Client: How does a nanobody grip a site that mixes greasy side chains, flexible loops and charges of both signs? The target is the transcriptional activator HlyU from Alphaproteobacteria.

Target sequence: MSLFSKLFGGGGGGKSAAPQPVEYNGFHIIPEPMGADGGFRLAARIEREVNGETRSHHLIRADVIRDKAEAEKAAIEKAKQMIDQQGERIFD

Starting nanobody: EVQLVESGGRLVRTGGSLRLSCAASGFTDSIVDMGWFRQAPGKEREVVAAIRLRTGATWHADFVKGRFTISRDNAKNTVYLQMNSLKPEDTAVYYCAADADIPRGGGYIIRPYWGQGTQVTVSS

Predicted starting complex, target first:
Amino acid sequence: MSLFSKLFGGGGGGKSAAPQPVEYNGFHIIPEPMGADGGFRLAARIEREVNGETRSHHLIRADVIRDKAEAEKAAIEKAKQMIDQQGERIFD
Amino acid sequence: EVQLVESGGRLVRTGGSLRLSCAASGFTDSIVDMGWFRQAPGKEREVVAAIRLRTGATWHADFVKGRFTISRDNAKNTVYLQMNSLKPEDTAVYYCAADADIPRGGGYIIRPYWGQGTQVTVSS
């Protein structure tokens, strides 16, 4: 269903390196760090194909981390915790 | 709904340059990604470049690497494809496309939208 989601986060030749997507328990986690005072706010999109549709949840945290790569890793870990706790209910 | 309108396709000589534009309208706040596909006669439609509007992250296909650049305006309603060093094999209909978040239940589904296409022809 999505035209472009899988292109971002891969190791392709993009000049502004997109964050790498992480597959976890059938979910795709795409970190989307947001610029904030003092660093990057933790954020990610959590996606899954359900009945031929791409479902999406936007995880945004108040946490800000100075280093962009650390913010991405932290967002991925928070997304995994949410998936573990809720499974597909994250789309409810 | 989201509507996409391309412009800028025309005939250019090999080695020339061209800039395509795609203006989005309707529920534009719902758009996650925008980009360009192309389709040459008798060939399948293929992705050329894409941009994630929130972050500005870009992606370009290897066959246009170093020659084409996708960008966006400040309002994030319009994307551009700057096409340099054009070759006859770049001849195609270029389509603007978008992925948009559509509310469903407590979350979203991602729904694709397409423009009508704009013809680019590169002559020898």

Consultant: In general, it has to bury nonpolar surface while finding partners for the polar groups it covers. Every structure and outcome here comes from comparing computed predictions, with nothing measured. Numbering runs sequentially along each chain, without an antibody scheme.

Client: What comes of changing the binder's CDR3 with D to E at position 99 and G to A at positions 106 and 107?

Consultant: No real change is expected. Neither this variant nor the start settles into a reliable pose, so there are no contacts to compare, and the start stays.

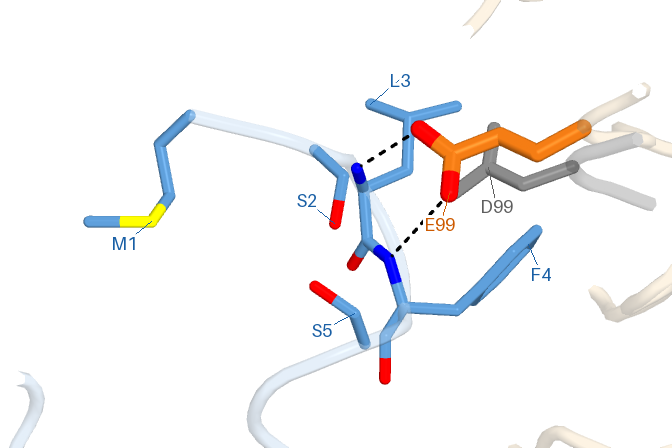
D to E at position 99 near target S2, L3 and F4, with the old side chain gray, the new one orange and target residues blue. Here and below, any dashes link polar atoms that lie close in one sampled model; the text counts only contacts that most of the models share.

Client: And W to S at position 59, P to R at 103 and G to K at 107?

Consultant: Together they are expected to help greatly, making this the best design so far. A credible pose emerges. In CDR2, S59 hydrogen-bonds to the backbone of target L7 and rests against L7, F8 and S16. In CDR3, K107 forms a salt bridge with target D92, though it also lies against the like-charged R55. Binder R103 finds no lasting partner. The new charge pair may help fix the pose, but no substitution can take sole credit.

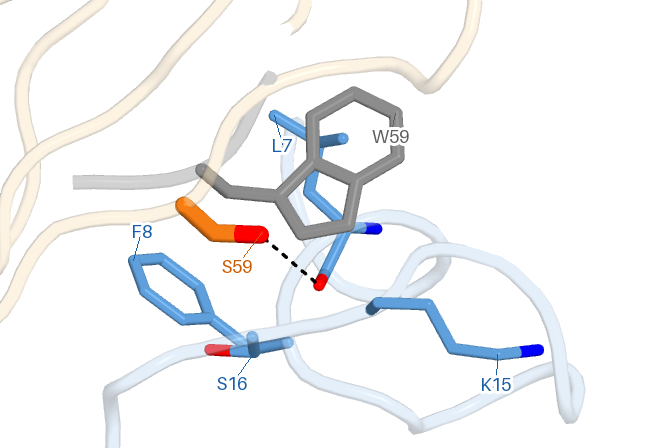
W to S at position 59, beside target L7, F8 and S16.

Client: What about D to Y at position 33, G to M at 35 and R to F at 52?

Consultant: That set is expected to hurt badly and is dropped. Binder D33 had paired with target R45 and touched F4, G35 had grazed F4, and R52 had lain against target F8 and I30. No dependable pose remains, perhaps because a salt bridge is lost while bulky groups crowd the target's phenylalanines.

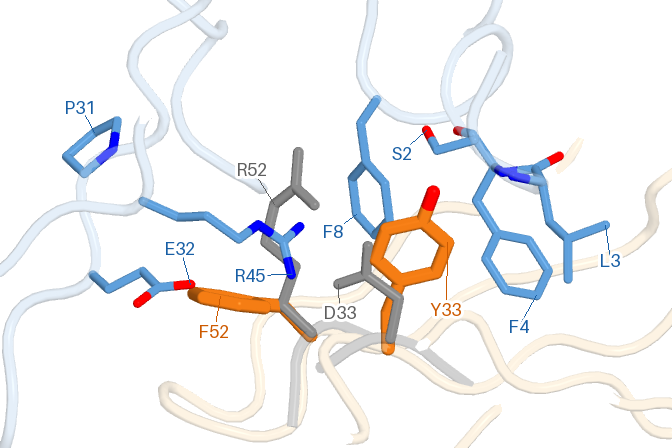
R to F at position 52 and D to Y at 33, overlaid on the earlier pose near target F4, F8 and R45.

Client: Suppose we reverse one substitution, with S to W at position 59?

Consultant: The predicted effect is neutral, so serine stays. Tryptophan keeps the hydrogen bond to target L7 and also reaches G14 and K15, without benefit. This suggests that the earlier gain came from binder position 103, 107 or both.

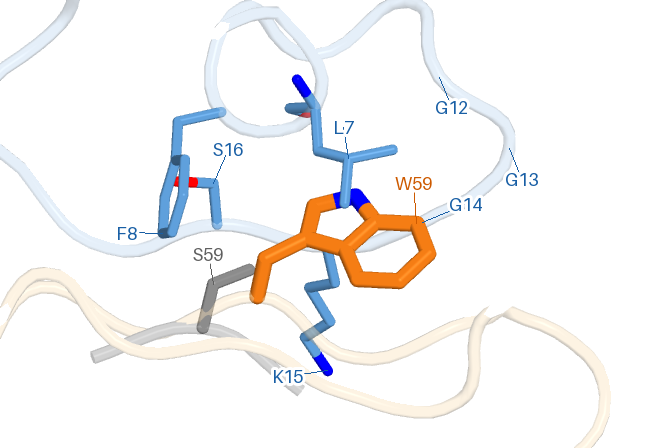
S to W at position 59, with target L7, F8 and G12 through S16.

Client: How about D to S at position 33 with D to E at 99?

Consultant: This pair is expected to hurt and is not kept. Binder S33 still touches target F4 but loses the salt bridge to R45. Binder E99 retains the contacts with target S2 and L3 and adds F4. The missing charge pair is the likelier cause, though the substitutions are not separated.

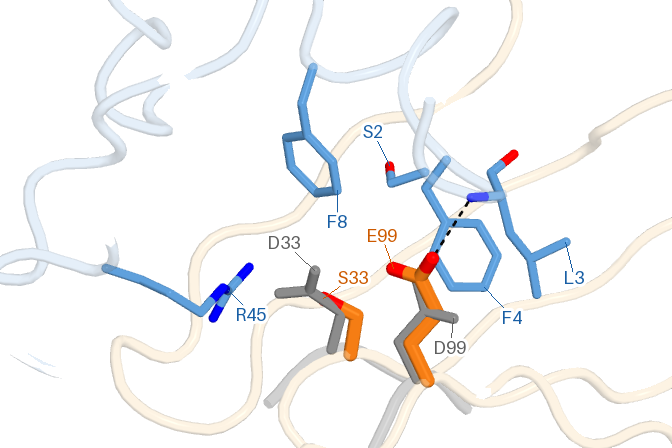
D to E at position 99 and D to S at 33, near target L3, F4 and R45.

Client: What does R to K at position 52 do?

Consultant: It is expected to hurt severely, so arginine stays. Binder R52 had contacted target F8 and I30, despite the nearby positive R45, and with lysine the pose becomes uncertain. Since the charge is unchanged, arginine's reach and flat guanidinium group probably matter.

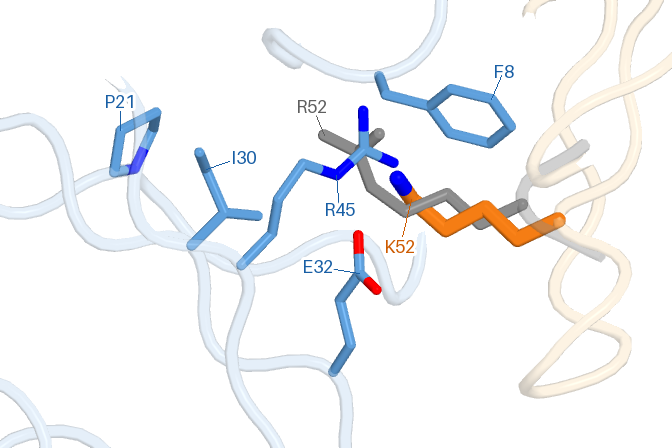
R to K at position 52, near target F8, I30 and R45.

Client: And R to Y at position 54 with I to Q at 109?

Consultant: These are expected to hurt a great deal, and neither is kept. Binder R54 had bridged to target E32 and touched H58, while I109 had leaned on target E53. The variant cannot be placed reliably. Losing the charge pair, the nonpolar packing or both could explain that.

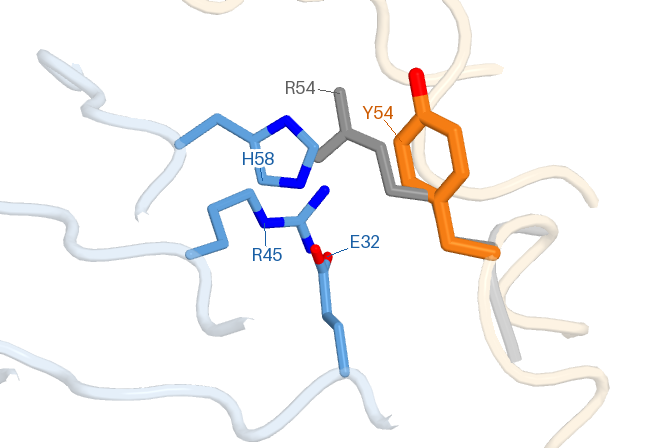
R to Y at position 54, overlaid on the earlier pose beside target E32, R45 and H58.

Client: What of S to W at position 59 with I to R at 102?

Consultant: The combination is expected to hurt sharply and is discarded. Neither side chain at binder position 102 steadily touches the target, but target R45 trades its salt bridge with binder D33 for one with D101. W59 still meets target L7 and F8, without its hydrogen bond. Since tryptophan alone was neutral, the added arginine may disturb the interface indirectly.

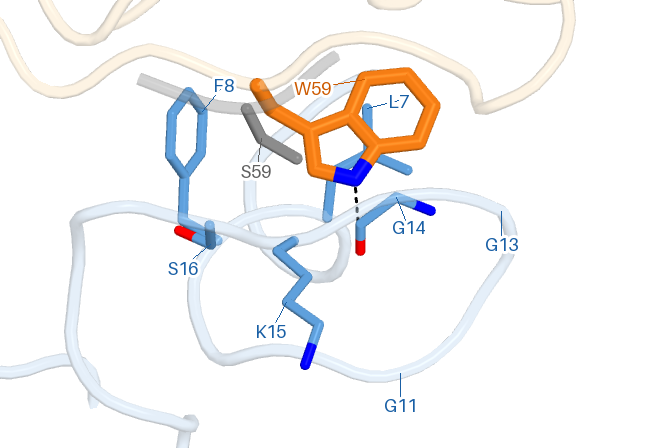
S to W at position 59, among target L7, F8, G14 and S16.

Client: And D to S at position 33 alongside S to W at 59?

Consultant: Expect that to hurt heavily; the best design so far stands. Binder S33 keeps target F4 but offers R45 no countercharge, and binder W59 loses the hydrogen bond to target L7. Set beside tryptophan alone, this variant points to the value of the aspartate.

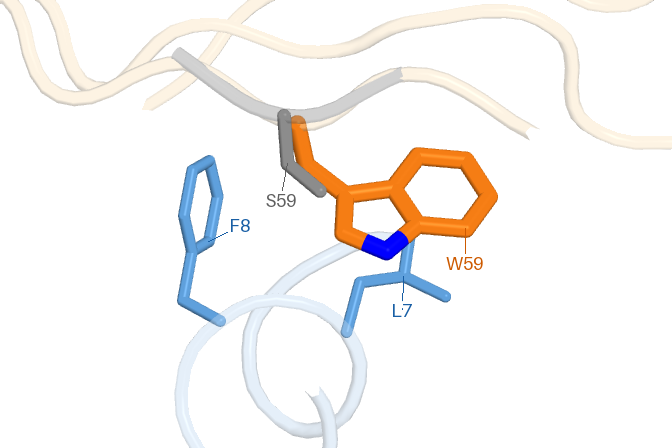
S to W at position 59 by target L7 and F8, with the old binder overlaid on the new pose.

Client: How does T to I at position 58 fare with D to E at 99?

Consultant: It is expected to help, and both substitutions carry forward. Binder E99 keeps the hydrogen bond to the backbone of target L3 and adds one to S2, plausibly through its longer reach. Binder I58, like the threonine, only brushes target F8 and S16 through A18. Elsewhere, binder T55 now meets target P33, and binder A97 meets target F4. Either substitution could be responsible.

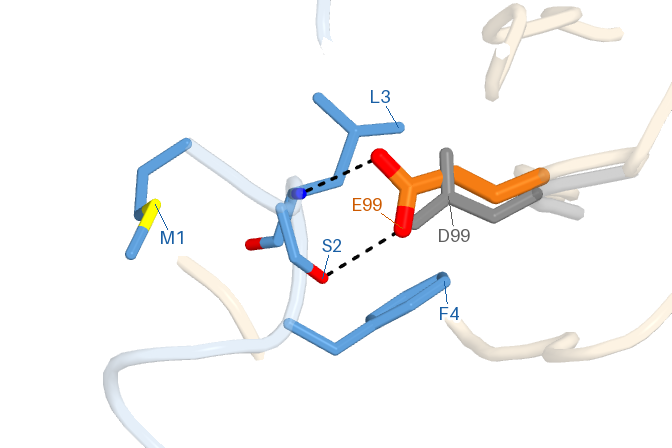
D to E at position 99, beside target S2, L3 and F4.

Client: What about S to T at position 59, Y to H at 108 and I to W at 110?

Consultant: All together they are expected to hurt greatly, and none is retained. Binder Y108 and I110 had bonded backbone to backbone with target S56 and T54, while S59 had held target L7. No trustworthy pose survives. The new side chains may upset that strand pairing, though the branched threonine could also contribute.

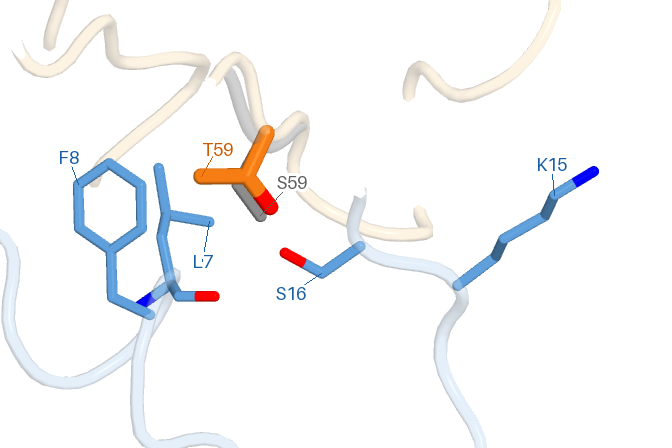
S to T at position 59, overlaid on the earlier pose near target L7 and F8.

Client: And S to W at position 59 alone, on the present design?

Consultant: Here it is expected to hurt badly, so serine remains. Tryptophan touches target L7 and F8 but lacks the hydrogen bond, and binder R52, R54 and T55 lose their packing against target I30, E32 and P33. The same substitution was neutral earlier, so its cost seems to depend on the surrounding sequence.

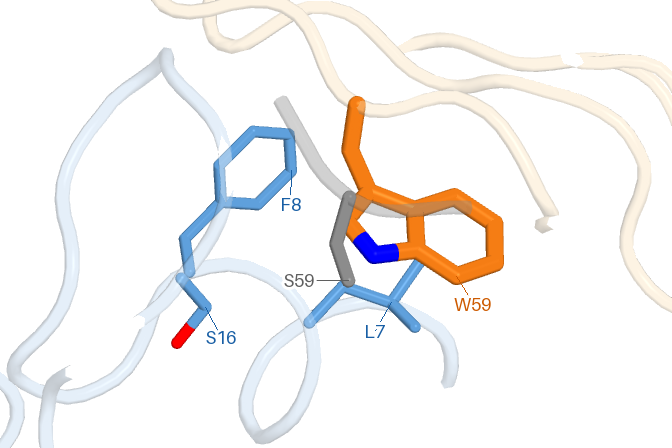
S to W at position 59, with target L7, F8 and S16.

Client: What if V to I at position 32 accompanies S to W at 59?

Consultant: That too is expected to hurt severely and is set aside. Binder I32 lies against target R45 as valine did, while W59 retains only target L7. Binder R52 gains a salt bridge with target E32 but leaves I30, and binder D33 loses its bridge to target R45. The trade appears unfavorable.

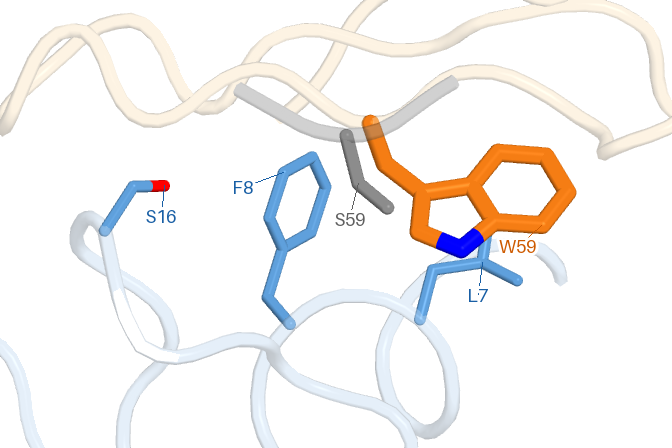
S to W at position 59, near target L7, F8 and S16.

Client: And V to I at position 32 with I to R at 51?

Consultant: The pair is expected to hurt and is not adopted. Binder position 32 still contacts target R45, position 51 still skims target F8, and binder I110 gains target E47. These contacts do not explain the decline.

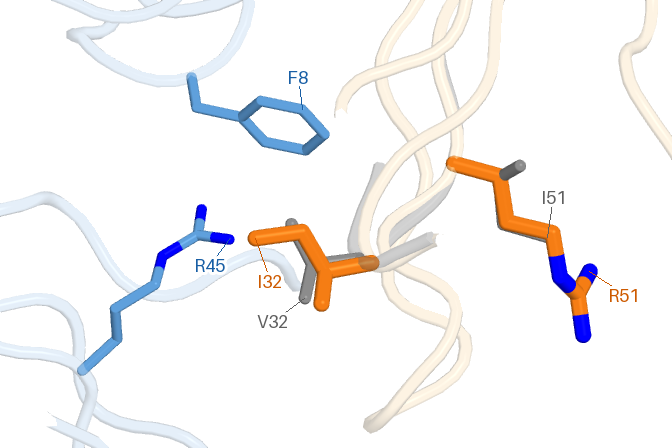
V to I at position 32 and I to R at 51, with target F8 and R45.

Client: How about I to R at position 51 with S to W at 59?

Consultant: This variant is expected to hurt, leaving the best design so far unchanged. Binder R51 hardly reaches target F8, while W59 keeps the bond to target L7 and spreads across G12, G14, K15 and S16. Binder T55 and A97 lose target P33 and F4, which may outweigh the added contact with a flexible loop.

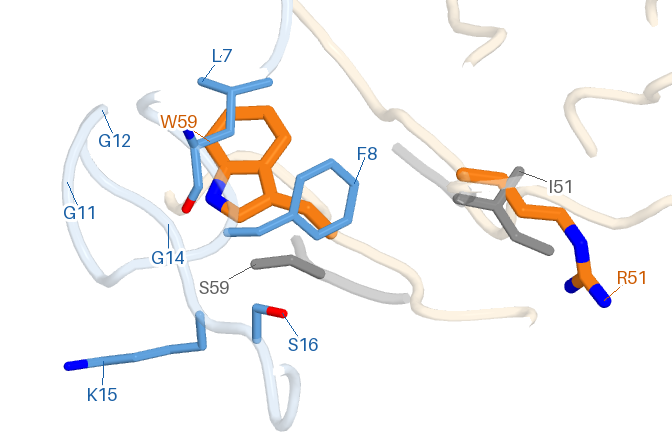
S to W at position 59 and I to R at 51, near target L7, F8, G14 and K15.

Client: What does T to I at position 55 do?

Consultant: It is expected to help and is kept. Threonine touched target E32 and P33; isoleucine holds both and adds P19 and M34. A larger, nonpolar side chain probably suits this patch of prolines and methionine.

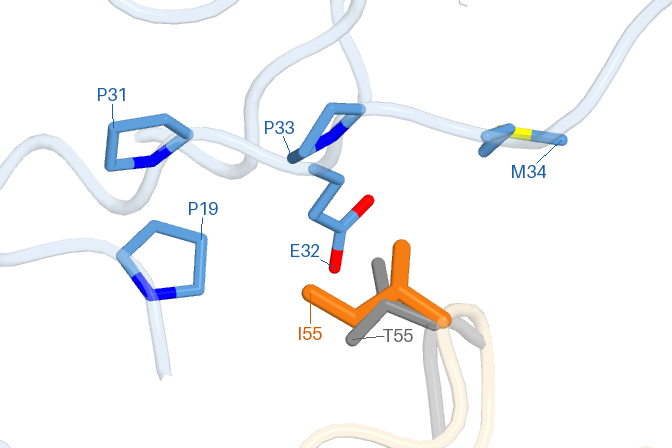
T to I at position 55, among target P19, E32, P33 and M34.

Client: Which design is best overall?

Consultant: That one, which is predicted to be far better than the start, with a confidently modelled interface. It carries I55, I58, S59, E99, R103 and K107.

Final sequence: EVQLVESGGRLVRTGGSLRLSCAASGFTDSIVDMGWFRQAPGKEREVVAAIRLRIGAISHADFVKGRFTISRDNAKNTVYLQMNSLKPEDTAVYYCAAEADIRRGGKYIIRPYWGQGTQVTVSS

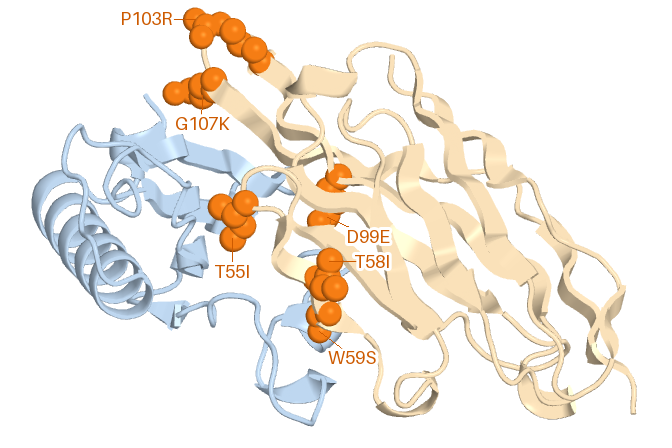
The final complex, with the target pale blue, the binder pale orange and side chains that differ from the start as orange spheres.

Client: So what does this target want from a binder?

Consultant: The predictions favor nonpolar cover for target L3, F4, L7 and F8, supplied by binder F37, V47, A50, A97, P112 and W114, plus a hydrophobic side chain at position 55 for the patch around target P33. They favor matched charges, with binder D33, R54 and K107 facing target R45, E32 and D92, respectively. Arginine at binder position 52 fits against target F8 and I30. Hydrogen bonds complete the interface: from a small serine at 59 to target L7, from glutamate at 99 to target S2 and L3, and from the backbone at 108 and 110 to the target's strand.

They disfavor removing the acid at binder position 33, using lysine at 52, or adding tryptophan at 59 once I58 and E99 are present. Arginine at 51 or 102, tyrosine at 54 and changes across 108 to 110 also look risky, though that evidence comes only from combined substitutions.